The target, a tetratricopeptide repeat protein from Nitrososphaerota: MDSSELSSKGKKLLEDGKFEEALAFFEQALLKNPNDPDLLNDKGVALRSLGRYDEAIECFNKSLEIDPRDKHSS

The starting minibinder, 90 residues long: SEIMRLFKQFLQALRDAGLPEEAVKVLENKIKAIKNMEQLEEFVRNIAMPRFIEQLMGGVPISPAVRKRKMKEIKAVIEKIRKEVEELRQ

Co-folded model of the target and the binder:
Amino acid sequence: MDSSELSSKGKKLLEDGKFEEALAFFEQALLKNPNDPDLLNDKGVALRSLGRYDEAIECFNKSLEIDPRDKHSS
Amino acid sequence: SEIMRLFKQFLQALRDAGLPEEAVKVLENKIKAIKNMEQLEEFVRNIAMPRFIEQLMGGVPISPAVRKRKMKEIKAVIEKIRKEVEELRQ
């Protein structure tokens, strides 16, 4: 399974609130593509949702160092 | 110092917006670990990025109107911090 497929499954699991399962898919995807800022961000979201804030903030920092783009409108 | 006063305001603004204390403590510890100007600038660059606070505050259970107001307040404190760091460079 390639990184794109792993990422898609992880994102679906995030939407379903299955944060530990989502995290596992993002970690597998990062083994294939370690500096992908979207994967790092998604891993951070899963970690934040699990209450693992130190790890989440580190993921967000790495993602934003690589790609400081604005993906969001509030 | 003025920068440390502003960091305290930043952490308080996050608490007021509903960020869990565990997350606030992580940021407080990162601030305490700053030892030089390079580390200070790196930390401030990271928190000032448009997406950082949005990602950090994701999942906090507040209404969209409250979120918009609180994010504006947090960003205003961040801007003061940025300006203070720029003055320290001079």

The site is mostly helical. Binder helix 2 lies against target Y53, D54 and I57, while binder helix 4 covers the hydrophobic side chains of target I57, F60 and L64 and reaches N41, R48 and the loop around D70. All structures and binding effects here come from computed models of the complex, with nothing measured. Each mutant is compared with the parent sequence, meaning the best design so far.

## P20Y, K30Y and E54H

Binder P20 rests on target Y53, binder K30 rests on target I57, and binder E54 sits near the like charge of target D70. What do P20Y, K30Y and E54H do together?

Predicted affinity is far lower, and the mutant is dropped. It has no reliable modelled position on the target, and the loss cannot be assigned to any one mutation.

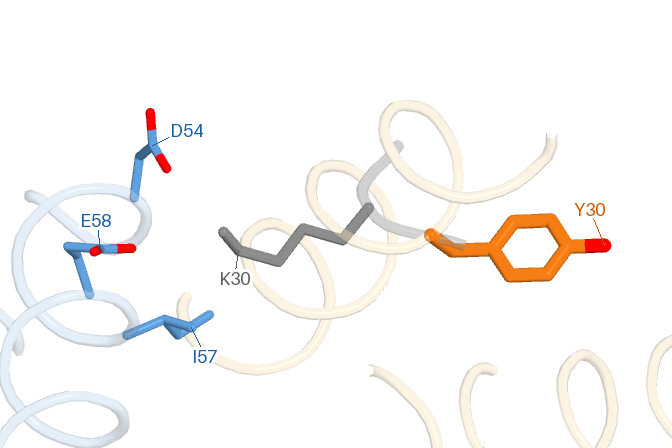
K30Y is overlaid on the parent's pose near target D54, I57 and E58, with the old side chain gray, the new one orange and target residues blue. In every panel, a dashed line is a polar contact in that particular model; a bond that most other predictions lack is treated as absent in the text.

## L27V, E42H and G58S

Binder L27 touches target I57, binder E42 lies near the similarly charged target E65, and binder G58 makes a backbone hydrogen bond to target R48. How does a mutant with L27V, E42H and G58S fare?

It is predicted to bind far more weakly and is discarded. No convincing complex emerges, and the three effects cannot be separated.

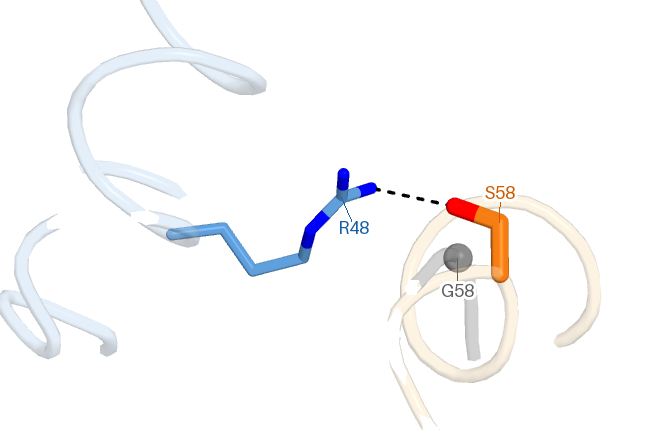
G58S is shown beside target R48.

## V26I

V26, in binder helix 2, sits against target Y53, D54 and I57. What happens when V26I adds one carbon?

Predicted affinity is lower, so valine stays. Isoleucine still meets target Y53 and D54 but loses I57, suggesting that the extra bulk shifts how the helix sits.

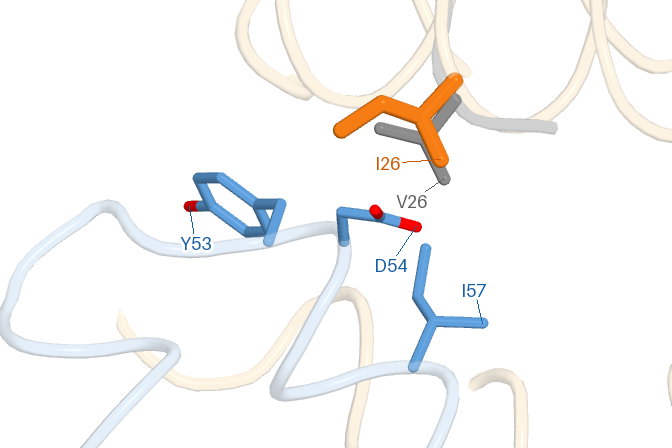
V26I is shown with target Y53, D54 and I57.

## K30H

Binder K30 lays its long side chain against target I57. What does K30H do on its own?

The mutant is predicted to bind far more weakly, cannot be placed with confidence and is dropped. Histidine is shorter and mostly neutral, so it probably suits the nearby acidic target residues D54 and E58 less well.

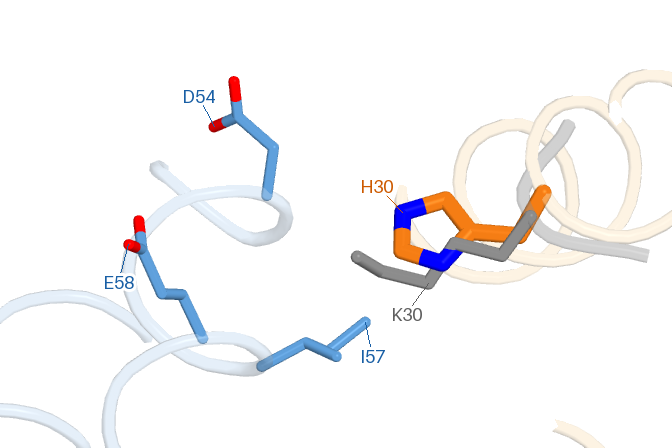
K30H is shown with target D54, I57 and E58.

## A23R

A23, in binder helix 2, touches target Y53. What follows when A23R puts a long, charged side chain there?

Predicted affinity is much lower, with no dependable bound arrangement, and alanine stays. A likely reason is that arginine cannot fit where the helix approaches the tyrosine closely.

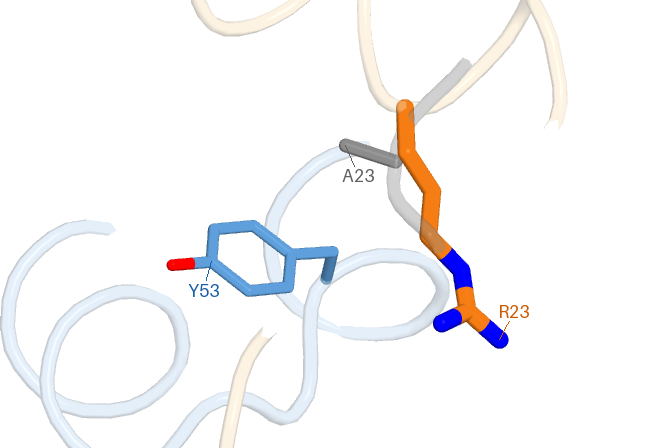
A23R is shown beside target Y53.

## R51L

R51, in binder helix 4, lies along target L64, D70, K71 and H72. What is the effect of R51L?

This mutant is predicted to bind much more weakly and is set aside. Its placement is uncertain, but leucine may be too short to span the target's helix and the adjoining loop.

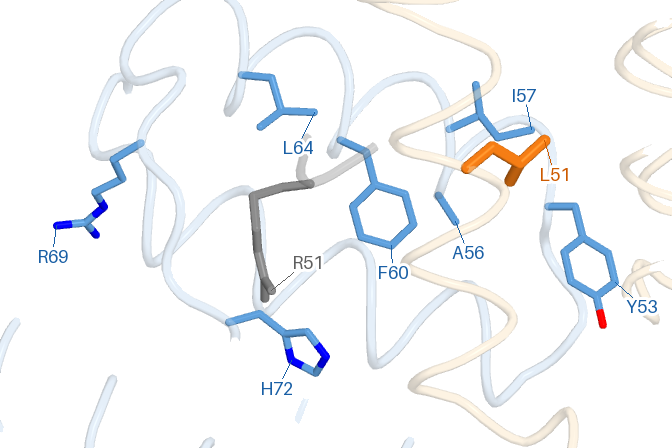
R51L is overlaid on the parent's pose near target F60, L64, R69 and H72.

## G58W

G58 sits in a binder loop after helix 4, with a backbone hydrogen bond to target R48. How does G58W change things?

Predicted affinity is far lower, so glycine stays. There is no trustworthy complex to inspect, though the large ring may crowd the target or disturb a loop shape that glycine allows.

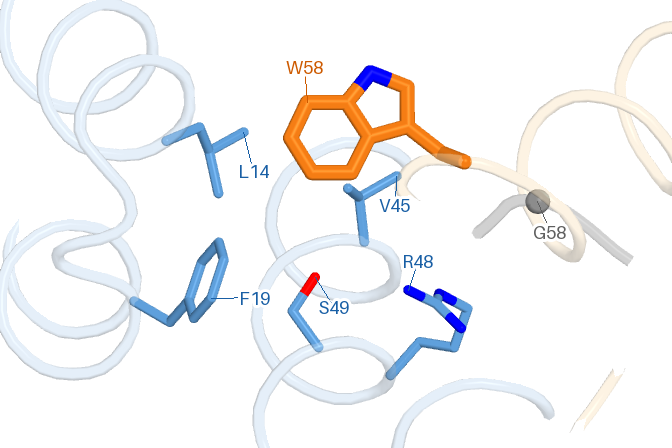
G58W is shown with target L14, F19, V45, R48 and S49.

## N46G

N46, in binder helix 3, only grazes target N61. What happens when N46G removes its side chain?

Predicted affinity is about the same, and the parent sequence stands. G46 has no consistent target contact, and binder G58 loses its hydrogen bond to target R48. Neither interaction appears essential here.

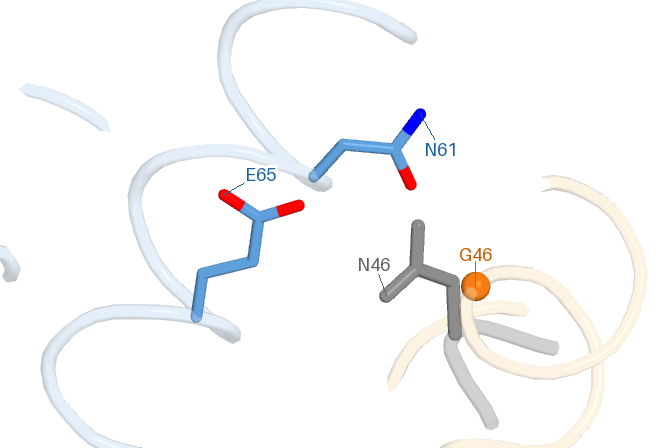
N46G is shown with target N61 and E65.

## E22V

E22, in binder helix 2, leans on target Y53. What does the nonpolar replacement E22V do?

Predicted affinity is essentially unchanged, and the mutation is not kept. Valine also touches target Y53, so this contact seems not to depend on charge.

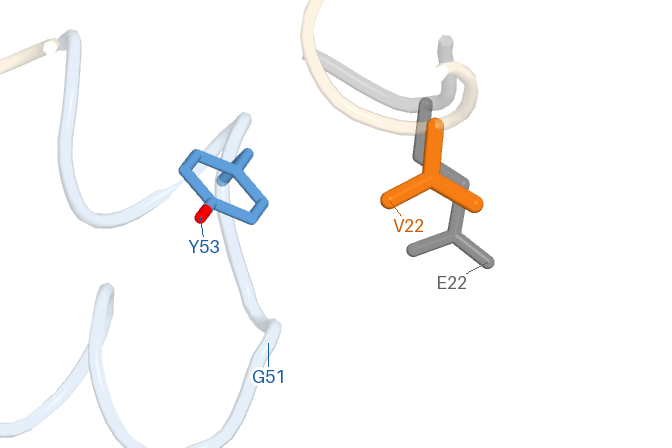
E22V is shown with target G51 and Y53.

## G58D

Binder G58 has a backbone hydrogen bond to the positively charged target R48. What comes of placing an acid there with G58D?

The mutant is predicted to bind far more weakly, lacks a credible bound position and is dropped. Since aspartate and tryptophan both fare badly, glycine's small size or backbone freedom is probably what matters.

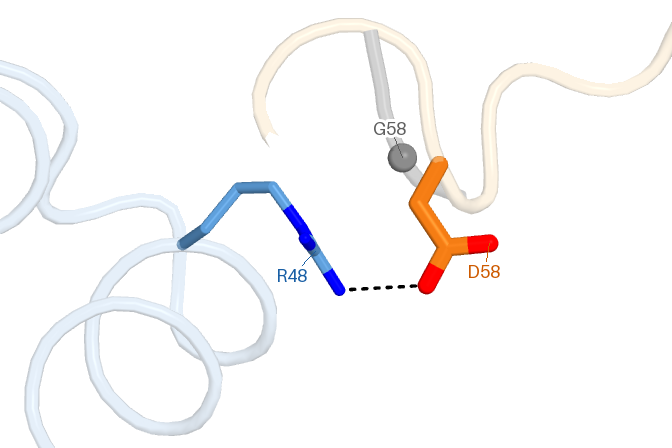
G58D is shown beside target R48.

## R51W

Binder R51 contacts target L64 and the loop residues D70, K71 and H72. How does R51W fare?

It is predicted to bind more tightly and becomes the parent sequence. W51 contacts target N41, F60, L64 and K71, although binder G58 loses its hydrogen bond to target R48. The broad ring plausibly covers the hydrophobic patch in a way that the smaller leucine cannot.

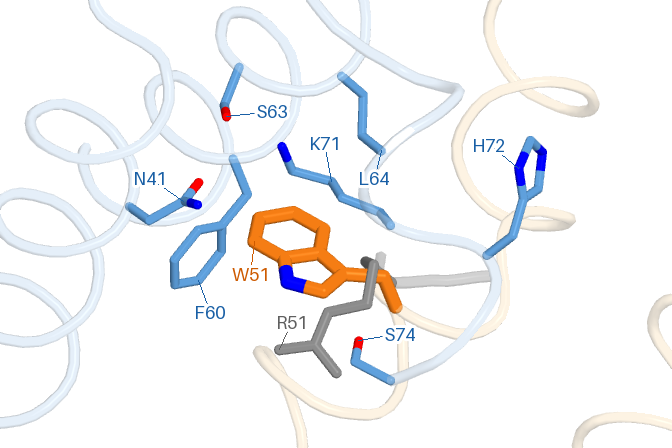
R51W is shown with target N41, F60, L64, K71 and H72.

## Q55K

Q55, in binder helix 4, rests on target F60 and makes a backbone hydrogen bond to target R48. What does Q55K do alongside binder W51?

Predicted affinity is lower, so the parent sequence stands. Lysine keeps both contacts, and binder G58 regains its bond to target R48, so the contacts do not explain the loss. One possibility is that the new charge lacks an acidic partner.

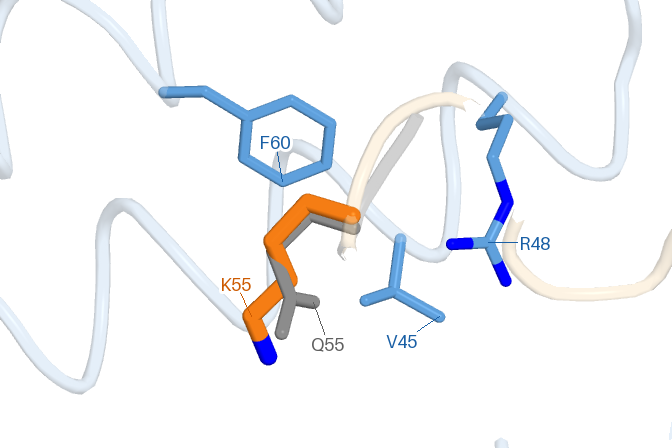
Q55K is shown with target V45, R48 and F60.

## N46K, M49N and W51R

Binder N46 now hydrogen-bonds to target N61, binder loop residue M49 touches target L64, and binder W51 meets target N41, F60, L64 and K71. What is the combined effect of N46K, M49N and W51R?

Predicted affinity stays roughly level, and the parent sequence is retained. K46 touches target N61 and forms a salt bridge with E65. N49 touches target L64 and hydrogen-bonds to the P68 backbone, while R51 meets target L64 and D70 and bonds to the D67 backbone. These polar contacts may offset the loss of the ring.

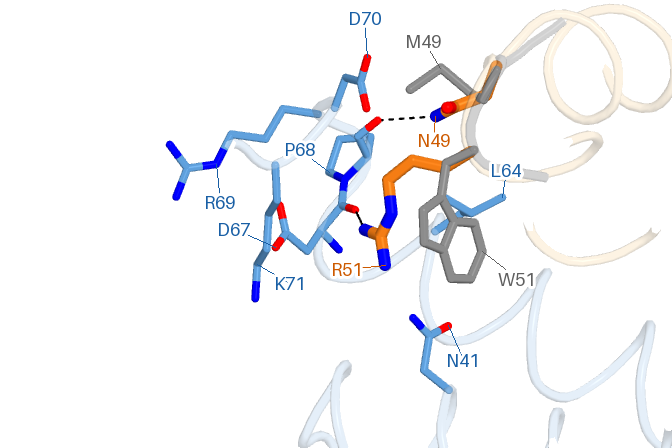
W51R and M49N are shown with target L64, D67, P68 and D70.

## M49L

Binder M49, in the loop before helix 4, lies against target L64. What happens with M49L, which swaps one hydrophobic residue for another?

Predicted affinity is far lower, with no well-defined complex, and the mutant is discarded. Leucine's bulky, nonpolar fork may fit poorly here, offering neither methionine's flexibility nor asparagine's hydrogen bond.

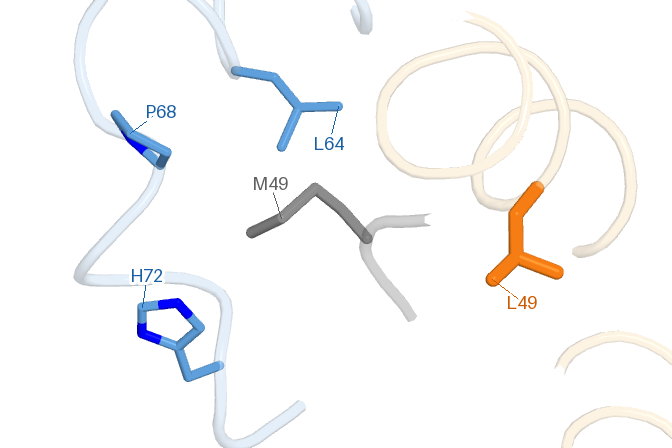
M49L is overlaid on the parent's pose near target L64, P68 and H72.

## V26F, E42K and G58W

Binder V26 contacts target Y53, D54 and I57, binder E42 is near target E65, and binder G58 now only brushes target R48. What do V26F, E42K and G58W do together?

The mutant is predicted to bind much more weakly, has no reliable placement and is dropped. The earlier results for G58W and V26I make added bulk a likely cause. Any benefit from reversing the charge at binder position 42 remains unknown.

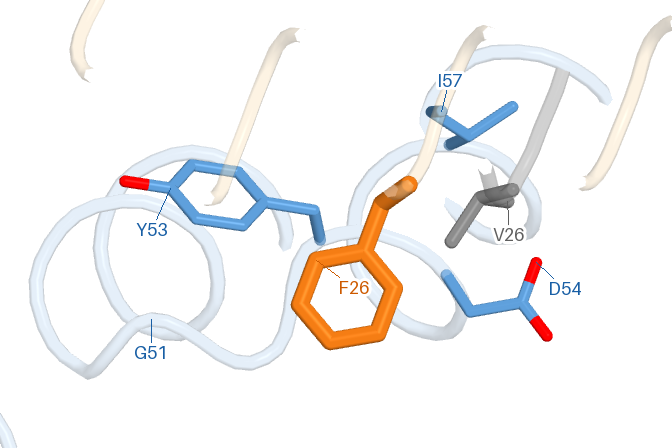
V26F is shown with target G51, Y53, D54 and I57.

## K30R

In the current parent sequence, binder K30 touches target I57 and forms salt bridges with D54 and E58. What does K30R change?

Predicted affinity is higher, and K30R joins R51W in the parent sequence. Arginine keeps those contacts and adds a hydrogen bond to the backbone of target D54. It probably helps by preserving the reach and charge that histidine and tyrosine lack while offering more hydrogen-bond donors.

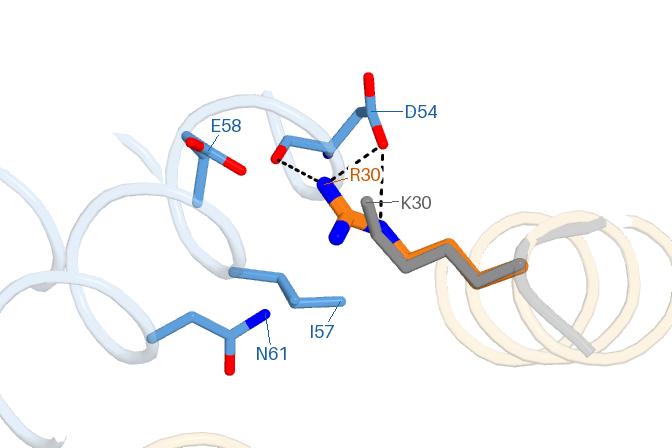
K30R is shown with target D54, I57, E58 and N61.

## M49N, W51R and Q55K

Binder M49 now touches target L64, P68 and D70, and binder W51 meets target N41, F60, L64 and R69. Binder Q55 rests on target F60, with a backbone hydrogen bond to R48. How does a mutant with M49N, W51R and Q55K fare?

It is predicted to bind more tightly, and all three mutations are carried forward. N49 touches target L64 and hydrogen-bonds to the P68 backbone. R51 lies against target L64 and D70 and bonds to the R69 backbone. K55 keeps glutamine's contacts, reaches target L64, hydrogen-bonds to N41 and forms a salt bridge with D70. Elsewhere, binder N46 gains contact with target N61, and binder F52 loses target L64.

Q55K alone lowers predicted affinity beside W51, so its surroundings seem to matter. Removing the ring may let lysine reach target D70, though no single mutation can be credited.

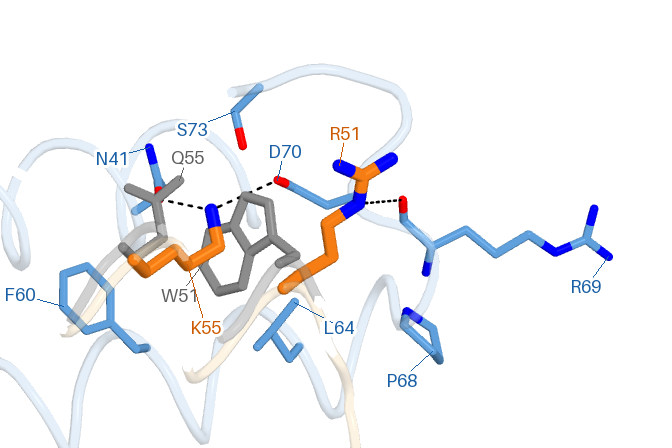
W51R and Q55K are shown with target N41, F60, L64, R69 and D70.

## The resulting design

The best design overall: SEIMRLFKQFLQALRDAGLPEEAVKVLENRIKAIKNMEQLEEFVRNIANPRFIEKLMGGVPISPAVRKRKMKEIKAVIEKIRKEVEELRQ

It differs from the start by K30R, M49N and Q55K, with position 51 back at arginine, and is predicted to bind far more tightly than the starting minibinder.

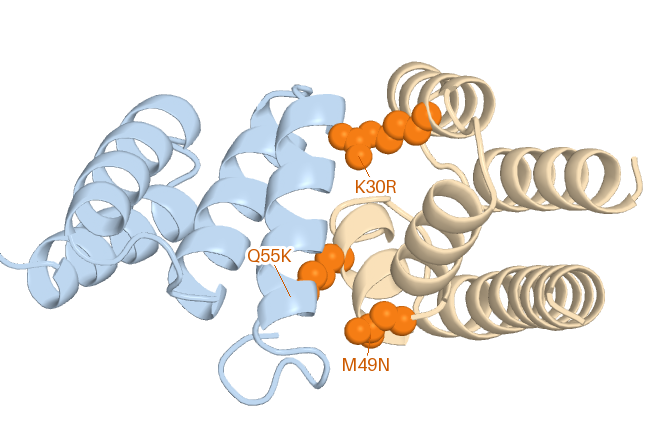
The whole final complex is shown with the target pale blue, the binder pale orange and the side chains that differ from the start as orange spheres.

## What the predictions favor

The predictions favor close packing over target Y53 and I57. Binder P20, E22, A23 and V26 surround the tyrosine, while binder L27, F52 and L56 cover the isoleucine. Small side chains appear to suit positions 23 and 26. Position 30 does best with a long, positive side chain, especially arginine, facing target D54 and E58.

Around target F60, L64 and the following loop, binder positions 49, 51 and 55 are best chosen together. Tryptophan at 51 raises predicted affinity alongside M49 and Q55. The polar set N49, R51 and K55 raises it further, reaching the target loop's backbone and D70.

The models argue against arginine at binder position 23, extra bulk at 26, histidine at 30, leucine at 49 or 51, lysine at 55 beside W51, and replacing G58. Positions 22 and 46 look more tolerant, at least of the few substitutions tried.